An antibody Fv against D-alanine--poly(phosphoribitol) ligase subunit 2

How does an antibody grip a surface crowded with carboxylates? Acidic side chains are well solvated, and covering them costs energy unless the binder supplies suitable partners. That was the problem posed by this largely helical site on bacterial D-alanine--poly(phosphoribitol) ligase subunit 2. All structures and binding outcomes here came from computation, and none was measured.

The target sequence: MEKVRDFVTEYIQREYTISEQMDIMELNYIETGYIDSLGLVQFIATIEDEFAIEFTEDELENPDIKVVGKLIHLIEKKIDGREM

The starting Fv: VH: QVQLQQSDAELVKPGASVKISCKASGYTSKTPEMHWVKQKPEQGLEWIGYIIPLVDFTKYNEKFKGKATLTADKSSSTAYMQLNSLTSEDSAVYFCKMGAFLYWGQGTTLTVSS VL: DIVMTQSQKFMSTSLGNRVSVTCKASQNIGYSLAWFQQKPGQSPKTLIYSADSRFSGVPDRFTGSGSGTDFTLTINNVQSEDLAEYFCQQSRNEPRTFGGGTKLEIK

A model of the two together, with the target as the first chain:
């Protein structure tokens, strides 16, 4: 799912400067302050639009959604499950 | 199935204002983006902006700032677009679109006649 | 603003043929491109999103391809109901601009 990684990482890098020493896939973009609560809602809405998916309330409350690599995995899983 | 039902066609005089509605149903997302698009014959499609009703956040195409105002009523799952200071250039079909489901409303024809 | 260019405004083809509609972006938009079909008097209908993902209920004879700046909608085995106008739209940057459209005629 090259498209998902490309979209998510570019979105974060376009909106925020990422340290060269940080592995972006391990980044918790909420706890580091890169994205606040309004920004999270905007980010999720944009992802849902881009990939035609819906996040459940349980998924949005799961702390894994705040980590770039885990968010990408969740998006890919939802895309694969929808395409069945 | 997602359904977007827009309000009926409008015939209005120059200088007036109009408020077009878009009622959404059949979705479960908490964070839908409700987009608005203008279509004139021979001029194609133009993106107006969107609203995220959950947080009352709006984003506008610069060309439509001051012309369009986007609002929403979360309790009725209805998005609104108000168009102000109408001229004949505002005569068009206006569509709402829910981004998460890539579904379009049926369109609302606005005719501004002098 | 990102300019989306559909260089062919009109295309003519025959039933059963393959036709390709192109769309060029003025800058890199990755995969953030959608294709819509619009028949006269109707609202647009989504065919393709994310450059190559087919929307629910769209026949598999519609395929999207490309990334970056050059994108193609391919219609295989053209049917009479494919008489429509086809638009691209980018969603990478705001404003989310549309191409000018390509009208497909069937002989």
């Amino acid at each position: 799912m090259e498209k998902v990684r490309d979209f998510v990482t570019e979105y974060i890098q376009r909106e925020y400067t990422i340290s060269e020493q940080m592995d972006i896939m391990e980044l918790n973009y909420i706890e580091t302050g890169y994205i606040d609560s309004l920004g999270l809602v905007q980010f999720i809405a944009t992802i849902e639009d881009e990939f035609a998916i819906e996040f459940t309330e349980d998924e949005l409350e799961n702390p894994d959604i705040k980590v770039v690599g885990k968010l990408i995995h969740l998006i890919e899983k939802k895309i694969d499950g929808r395409e069945m | 199935q997602v359904q977007l039902q827009q309000s009926d066609a409008e015939l209005v005089k120059p200088g007036a204002s109009v408020k077009i509605s878009c009622k959404a149903s059949g979705y479960t997302s908490k964070t839908p983006e409700m987009h608005w698009v203008k279509q004139k014959p021979e001029q194609g499609l133009e993106w107006i902006g969107y609203i995220i009703p959950l947080v009352d956040f709006t984003k506008y195409n610069e060309k439509f700032k001051g012309k369009a105002t986007l609002t929403a009523d979360k309790s009725s799952s209805t998005a609104y677009m108000q168009l102000n200071s109408l001229t004949s250039e505002d005569s068009a079909v206006y569509f709402c679109k829910m981004g998460a489901f890539l579904y379009w409303g049926q369109g609302t024809t606005l005719t501004v006649s002098s | 603003d990102i300019v989306m260019t559909q260089s062919q405004k009109f295309m003519s083809t025959s039933l059963g043929n393959r036709v390709s509609v192109t769309c060029k972006a003025s800058q890199n938009i990755g995969y953030s491109l959608a294709w819509f079909q619009q028949k006269p008097g109707q609202s647009p209908k989504t065919l393709i999103y994310s450059a190559d993902s087919r929307f629910s209920g769209v026949p598999d004879r519609f395929t999207g391809s490309g990334s970056g700046t050059d994108f193609t909608l391919t219609i295989n085995n053209v049917q009479s109901e494919d008489l429509a106008e086809y638009f691209c739209q980018q969603s990478r940057n705001e404003p989310r601009t549309f191409g000018g459209g390509t009208k497909l005629e069937i002989k």

Numbering runs sequentially along each chain, without an antibody numbering scheme. Binder residues are marked heavy or light; all others belong to the target.

At the start, the heavy chain lay along the helix bearing Val41, Ala45 and Asp49 and reached Glu54 in the following loop. The light chain faced Lys3, Glu10 and Glu50. Each candidate was built from and compared with the baseline, the best design up to that point.

Candidate 1. Heavy P53A, heavy F101R and light S91R ranked better and became the baseline. In CDR-H3, heavy Phe101 had merely rested against Glu54; arginine kept that contact and added a salt bridge. In CDR-L3, light Arg91 traded serine's hydrogen bond to Glu50 for bonds to Asp49's carboxylate and backbone. Heavy position 53 had no lasting contact either way. Charge pairing plausibly helped, though no single replacement could be credited.

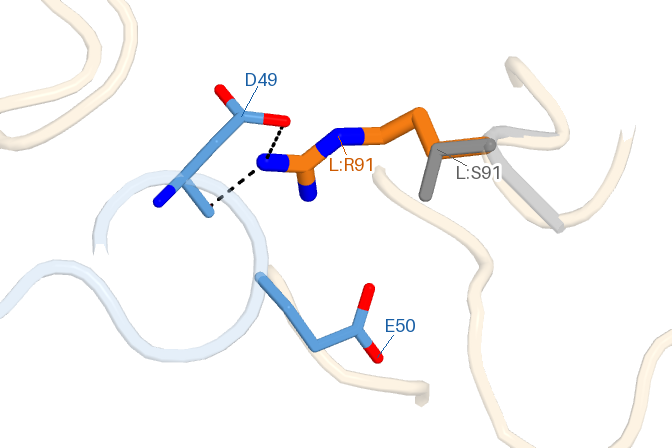
Light S91R is shown beside target Asp49 and Glu50, with the old side chain gray, the new one orange and target residues blue. In every panel, a dashed line is a polar contact in that particular model; the description keeps to bonds found in a majority of the models.

Candidate 2. With heavy E33D, V55T and F57Y, computed binding fell sharply, and the baseline stood. The shorter heavy Asp33 in CDR-H1 lost glutamate's hydrogen bond to Thr46 and only grazed Ala45. In CDR-H2, heavy Thr55 kept Val41 but lost Leu38, while heavy Tyr57 met Gln42 as phenylalanine had. Hydrogen bonds to the target's Ile53–Glu54 stretch also disappeared, suggesting that the disturbance spread.

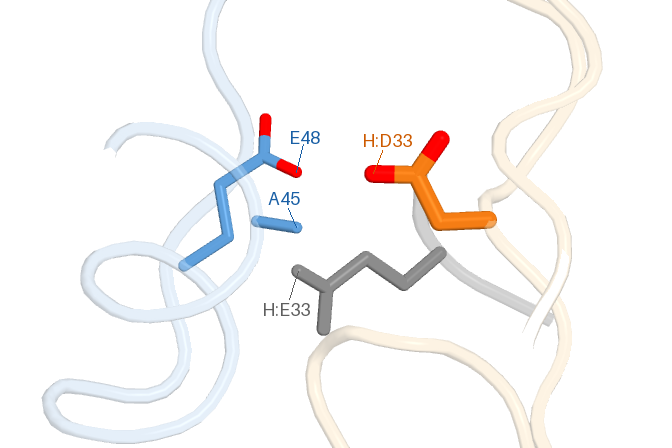
Heavy E33D is shown near target Ala45 and Glu48, with the old binder superimposed on the new pose.

Candidate 3. Heavy T28K, heavy K30T and light G30R gave a predicted gain and were carried forward. Heavy Lys30 had leaned on Glu57; threonine instead hydrogen-bonded to the backbone of Phe55 and Glu57 and touched Leu60. Its compact shape probably let CDR-H1 settle closer. Heavy Lys28 kept the backbone bond at Glu54 but lost threonine's other hydrogen bond. Light Arg30 formed a salt bridge to Glu10, where glycine had offered nothing.

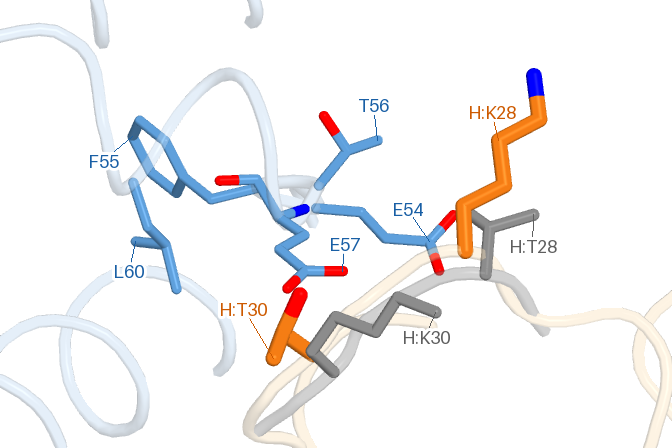
Heavy K30T and T28K are shown with target Glu54, Phe55, Thr56, Glu57 and Leu60.

Candidate 4. Heavy T31V, heavy E33D and light S50R ranked far worse and were dropped. No reliable pose emerged, so only the old contacts offered clues. Valine removed heavy Thr31's hydroxyl, which had bonded to Glu48, and aspartate again shortened the residue reaching Thr46. Light Ser50 in CDR-L2 had bonded to Lys3 and Glu50, and arginine there might have repelled the lysine.

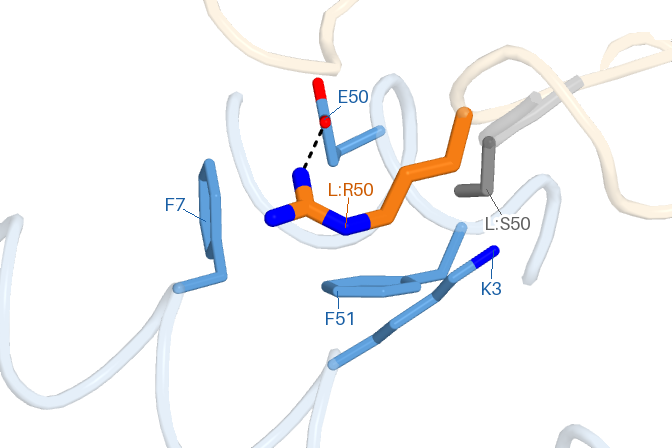
Light S50R is shown with target Lys3, Phe7, Glu50 and Phe51.

Candidate 5. The predicted effect of heavy T30N, light S32Y and light S53Q was strongly negative, leaving the baseline in place. Heavy Asn30 gave up threonine's hydrogen bonds and its contact with Leu60, just brushing Phe55. Light Tyr32 reached Phe7 and Glu10 but abandoned serine's bond to Glu50, and light Gln53 lost the bond to Lys3. New contacts around CDR-L1 apparently could not compensate.

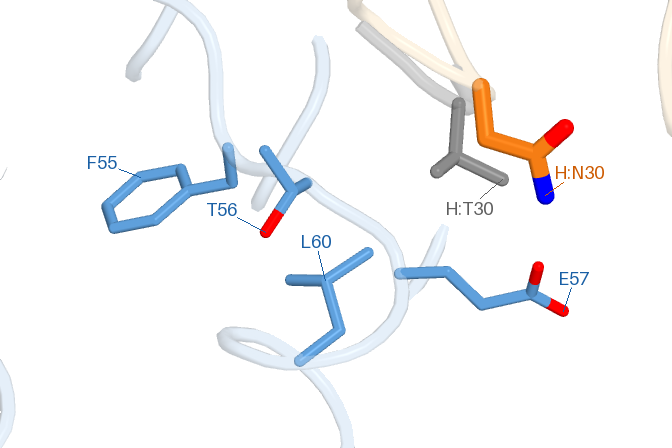
Heavy T30N is shown with target Phe55, Thr56, Glu57 and Leu60.

Candidate 6. Heavy E33H, heavy V55L and light S50W produced a large predicted loss and were discarded. The complex could not be modelled with confidence. The original residues had contacted Thr46, the Leu38–Val41 patch and the Lys3–Glu50 pair, respectively. Crowding by leucine or tryptophan was one possibility, but the cause remained unresolved.

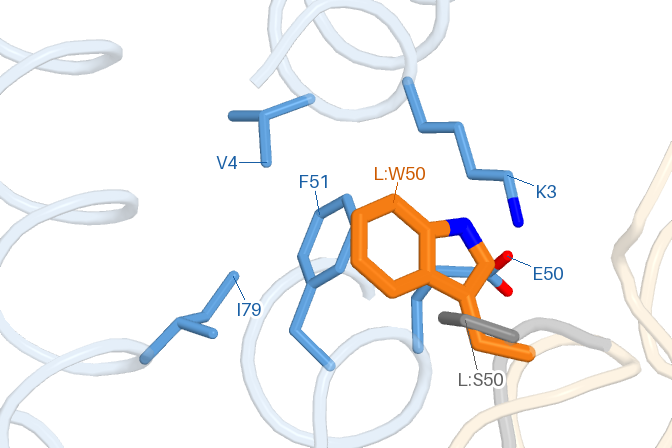
Light S50W is shown with target Lys3, Val4, Glu50, Phe51 and Ile79.

Candidate 7. Computed binding went far down with heavy I52E, heavy V55I and light R96I, so the baseline was retained. Without a trustworthy pose, the explanation rested on chemistry. Glutamate put a charge where heavy Ile52 had lain against Gln42 and Ala45, and heavy Ile55 added bulk at Leu38 and Val41. Light Ile96 could not reproduce arginine's salt bridge to Asp49.

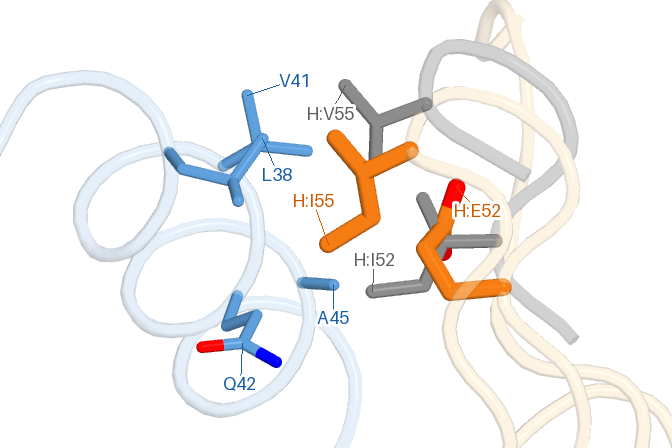
Heavy V55I and I52E are shown with target Leu38, Val41, Gln42 and Ala45.

Candidate 8. Heavy S29T, heavy V55P and light Y31W were expected to make a much weaker binder and were set aside. The pose was again uncertain. Heavy Ser29 had bonded to both Glu48 and Glu54, perhaps leaving little room for a methyl group. Proline could have distorted CDR-H2 where valine met the helix, while tryptophan enlarged the ring that had rested on Lys3.

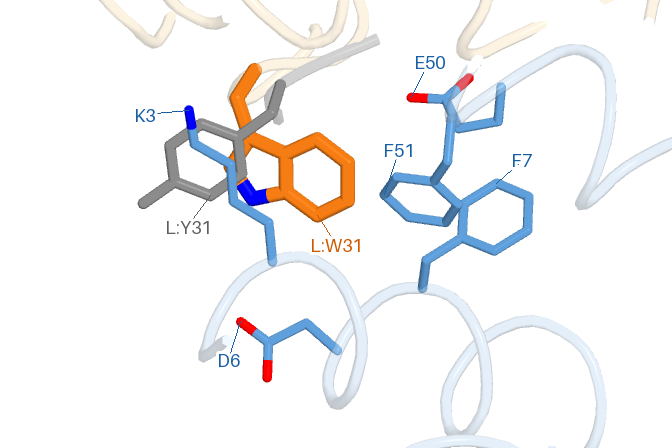
Light Y31W is shown with target Lys3, Asp6, Phe7, Glu50 and Phe51.

Candidate 9. Heavy E33R, heavy D56G and light F55H ranked better and formed the new baseline. Heavy Glu33 had sat close to the like-charged Asp49. Arginine made that encounter a salt bridge while keeping contact with Ala45 and Thr46. Heavy His35 also bonded to Asp49, although heavy Lys97 lost its bridge there and heavy Thr31 its bond to Glu48. Heavy position 56 stayed out of contact, and light His55 left Ala52 to graze Met84. The charge reversal was the likeliest contributor, though it was not tested alone.

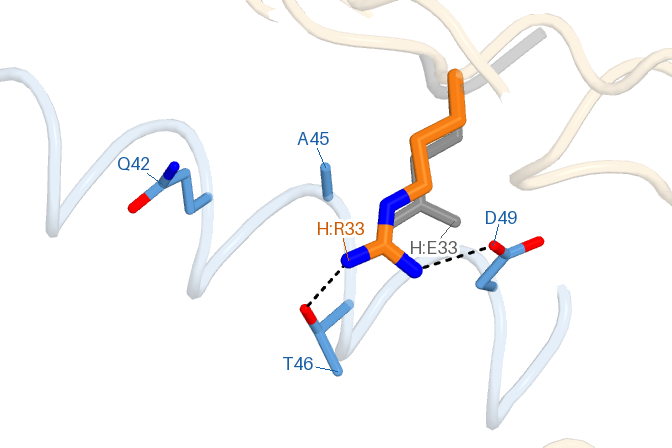
Heavy E33R is shown with target Gln42, Ala45, Thr46 and Asp49.

Candidate 10. Heavy R101H, light Y31W and light S32R left computed binding about level, and the baseline stayed. Heavy His101 exchanged the Glu54 salt bridge for a hydrogen bond. Light Trp31 spread from Lys3 onto Phe7, Glu50 and Phe51 and bonded to Asp6, while light Arg32 turned serine's hydrogen bond to Glu50 into a salt bridge. Gains and losses may have cancelled. Tryptophan's acceptance here cast suspicion on the heavy replacements in candidate 8.

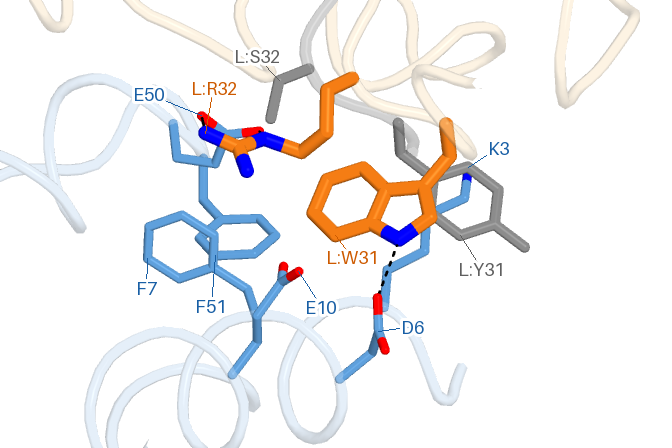
Light Y31W and S32R are shown with target Lys3, Asp6, Phe7, Glu10, Glu50 and Phe51.

Candidate 11. A large predicted loss followed heavy L102F, light R30S and light R92N, and none was kept. Heavy Phe102 touched Ala52 much as leucine had. Both light arginines had formed salt bridges to Glu10, and neither successor held any contact. Leaving that carboxylate unpaired probably outweighed relief of the repulsion between light Arg92 and Arg14.

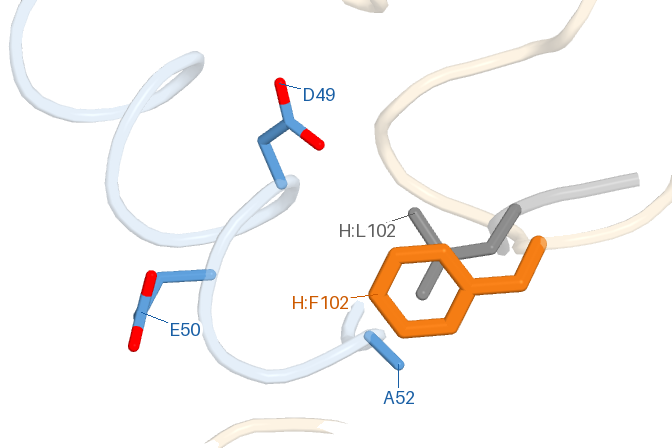
Heavy L102F is shown with target Asp49, Glu50 and Ala52.

Candidate 12. Light R30I, S50H and S56L ranked about the same, so the baseline held. Light Ile30 touched Glu10 without a salt bridge, but light Arg92 was still present this time. Light His50 swapped serine's hydrogen bonds at Lys3 for one to Glu50 and lay against Lys3 and Phe51, suggesting room for a modest ring. Light Leu56 lost only a glancing contact with Met84.

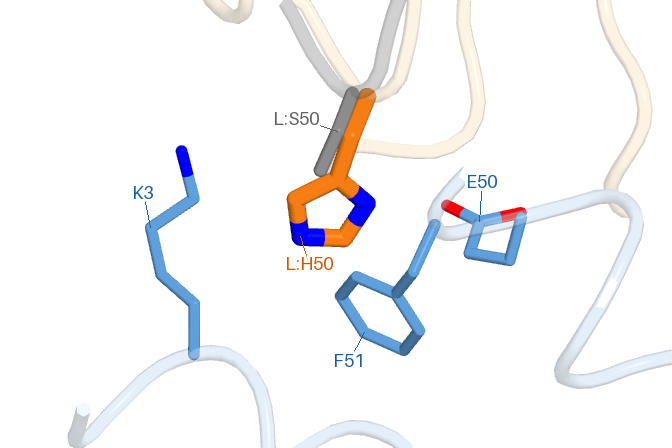
Light S50H is shown with target Lys3, Glu50 and Phe51.

Candidate 13. The predicted effect of light R30G, D52S and R91S was roughly neutral, and they were not adopted. The two reversions removed salt bridges to Glu10 and Asp49, while light Ser52 reduced the Lys3 bridge to a hydrogen bond. Both acids had other basic partners, which may have cushioned the change. This cautioned against crediting the earlier gains to those light arginines.

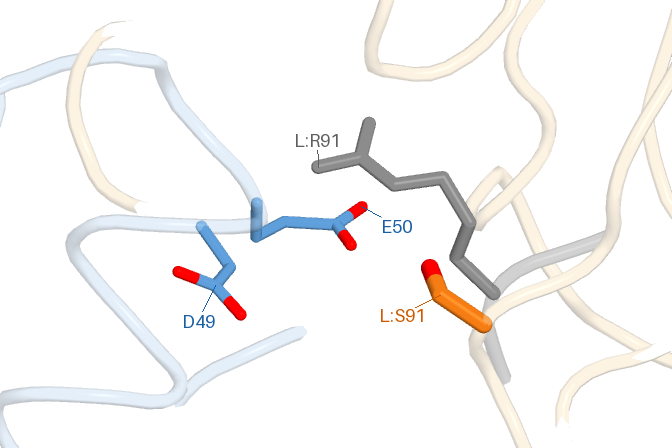
Light R91S is shown with target Asp49 and Glu50.

Candidate 14. Heavy K28R, R33N and H35Y were expected to give a weaker binder and did not displace the baseline. Heavy Asn33 lost arginine's bonds to Thr46 and Asp49, and heavy Tyr35 touched Asp49 without histidine's hydrogen bond. Heavy Arg28 traded its backbone bond at Glu54 for a salt bridge, and heavy Lys97 rejoined Asp49. These pairings apparently fell short, especially as heavy Ser29 released Glu48 and Glu54.

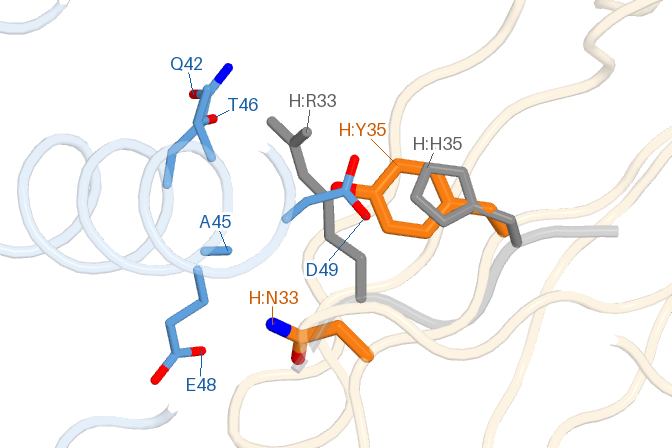
Heavy R33N and H35Y are shown with target Gln42, Ala45, Thr46, Glu48 and Asp49.

Candidate 15. Heavy S29R, heavy A100M and light S32Y ranked far worse and were rejected. Heavy Arg29 turned serine's hydrogen bonds into salt bridges with Glu48 and Glu54, and heavy Met100 extended alanine's Glu48 contact to Ala52 and Glu54. Yet heavy Lys28 and Thr30 lost backbone bonds to Glu54 and Phe55, as though the added bulk had displaced CDR-H1. Light Tyr32 again forsook Glu50 for Phe7 and Glu10.

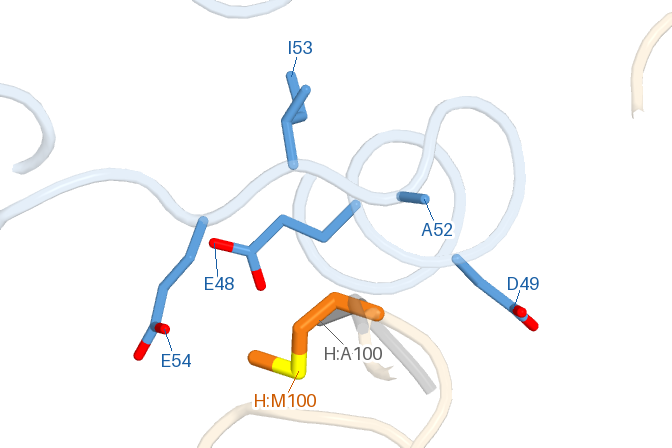
Heavy A100M is shown with target Glu48, Asp49, Ala52, Ile53 and Glu54.

The best design overall was candidate 9, which ranked far better than the start and had a confidently predicted interface. It carried heavy T28K, K30T, E33R, P53A, D56G and F101R, with light G30R, F55H and S91R.

Its sequence: VH: QVQLQQSDAELVKPGASVKISCKASGYKSTTPRMHWVKQKPEQGLEWIGYIIALVGFTKYNEKFKGKATLTADKSSSTAYMQLNSLTSEDSAVYFCKMGARLYWGQGTTLTVSS VL: DIVMTQSQKFMSTSLGNRVSVTCKASQNIRYSLAWFQQKPGQSPKTLIYSADSRHSGVPDRFTGSGSGTDFTLTINNVQSEDLAEYFCQQRRNEPRTFGGGTKLEIK

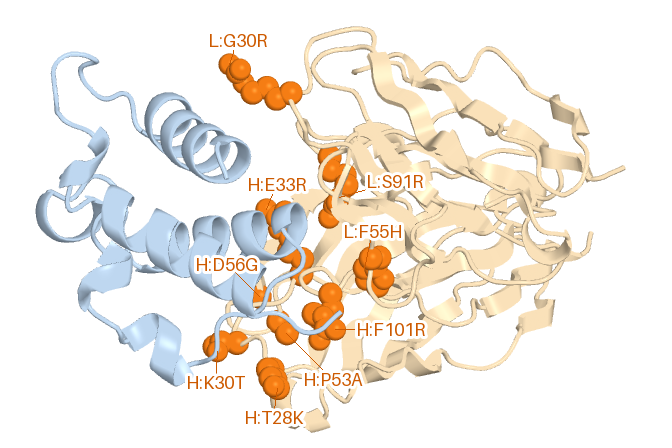
The final complex is shown with the target pale blue, the binder pale orange and side chains that differ from the start as orange spheres.

So what did this target want? The predictions favored long, basic side chains facing its acids: arginine at heavy 33 and light 96 for Asp49, and at light 92 for Glu10. Glu54 accepted arginine or histidine at heavy 101, while the arginines at light 30 and 91 appeared dispensable. They also favored small polar residues, heavy Ser29 and Thr30, that let CDR-H1 hydrogen-bond closely along the Glu54–Glu57 stretch, and aliphatic heavy Ile52 and Val55 against the helix around Val41.

Because replacements came in groups, the warnings were tentative. The predictions argued against shortening heavy 33, enlarging heavy 29 or 100, replacing heavy Val55, placing tyrosine at light 32, putting arginine or tryptophan at light 50, and stripping Glu10 of its basic partners. Added positive charge looked most useful where it left the close backbone fit intact.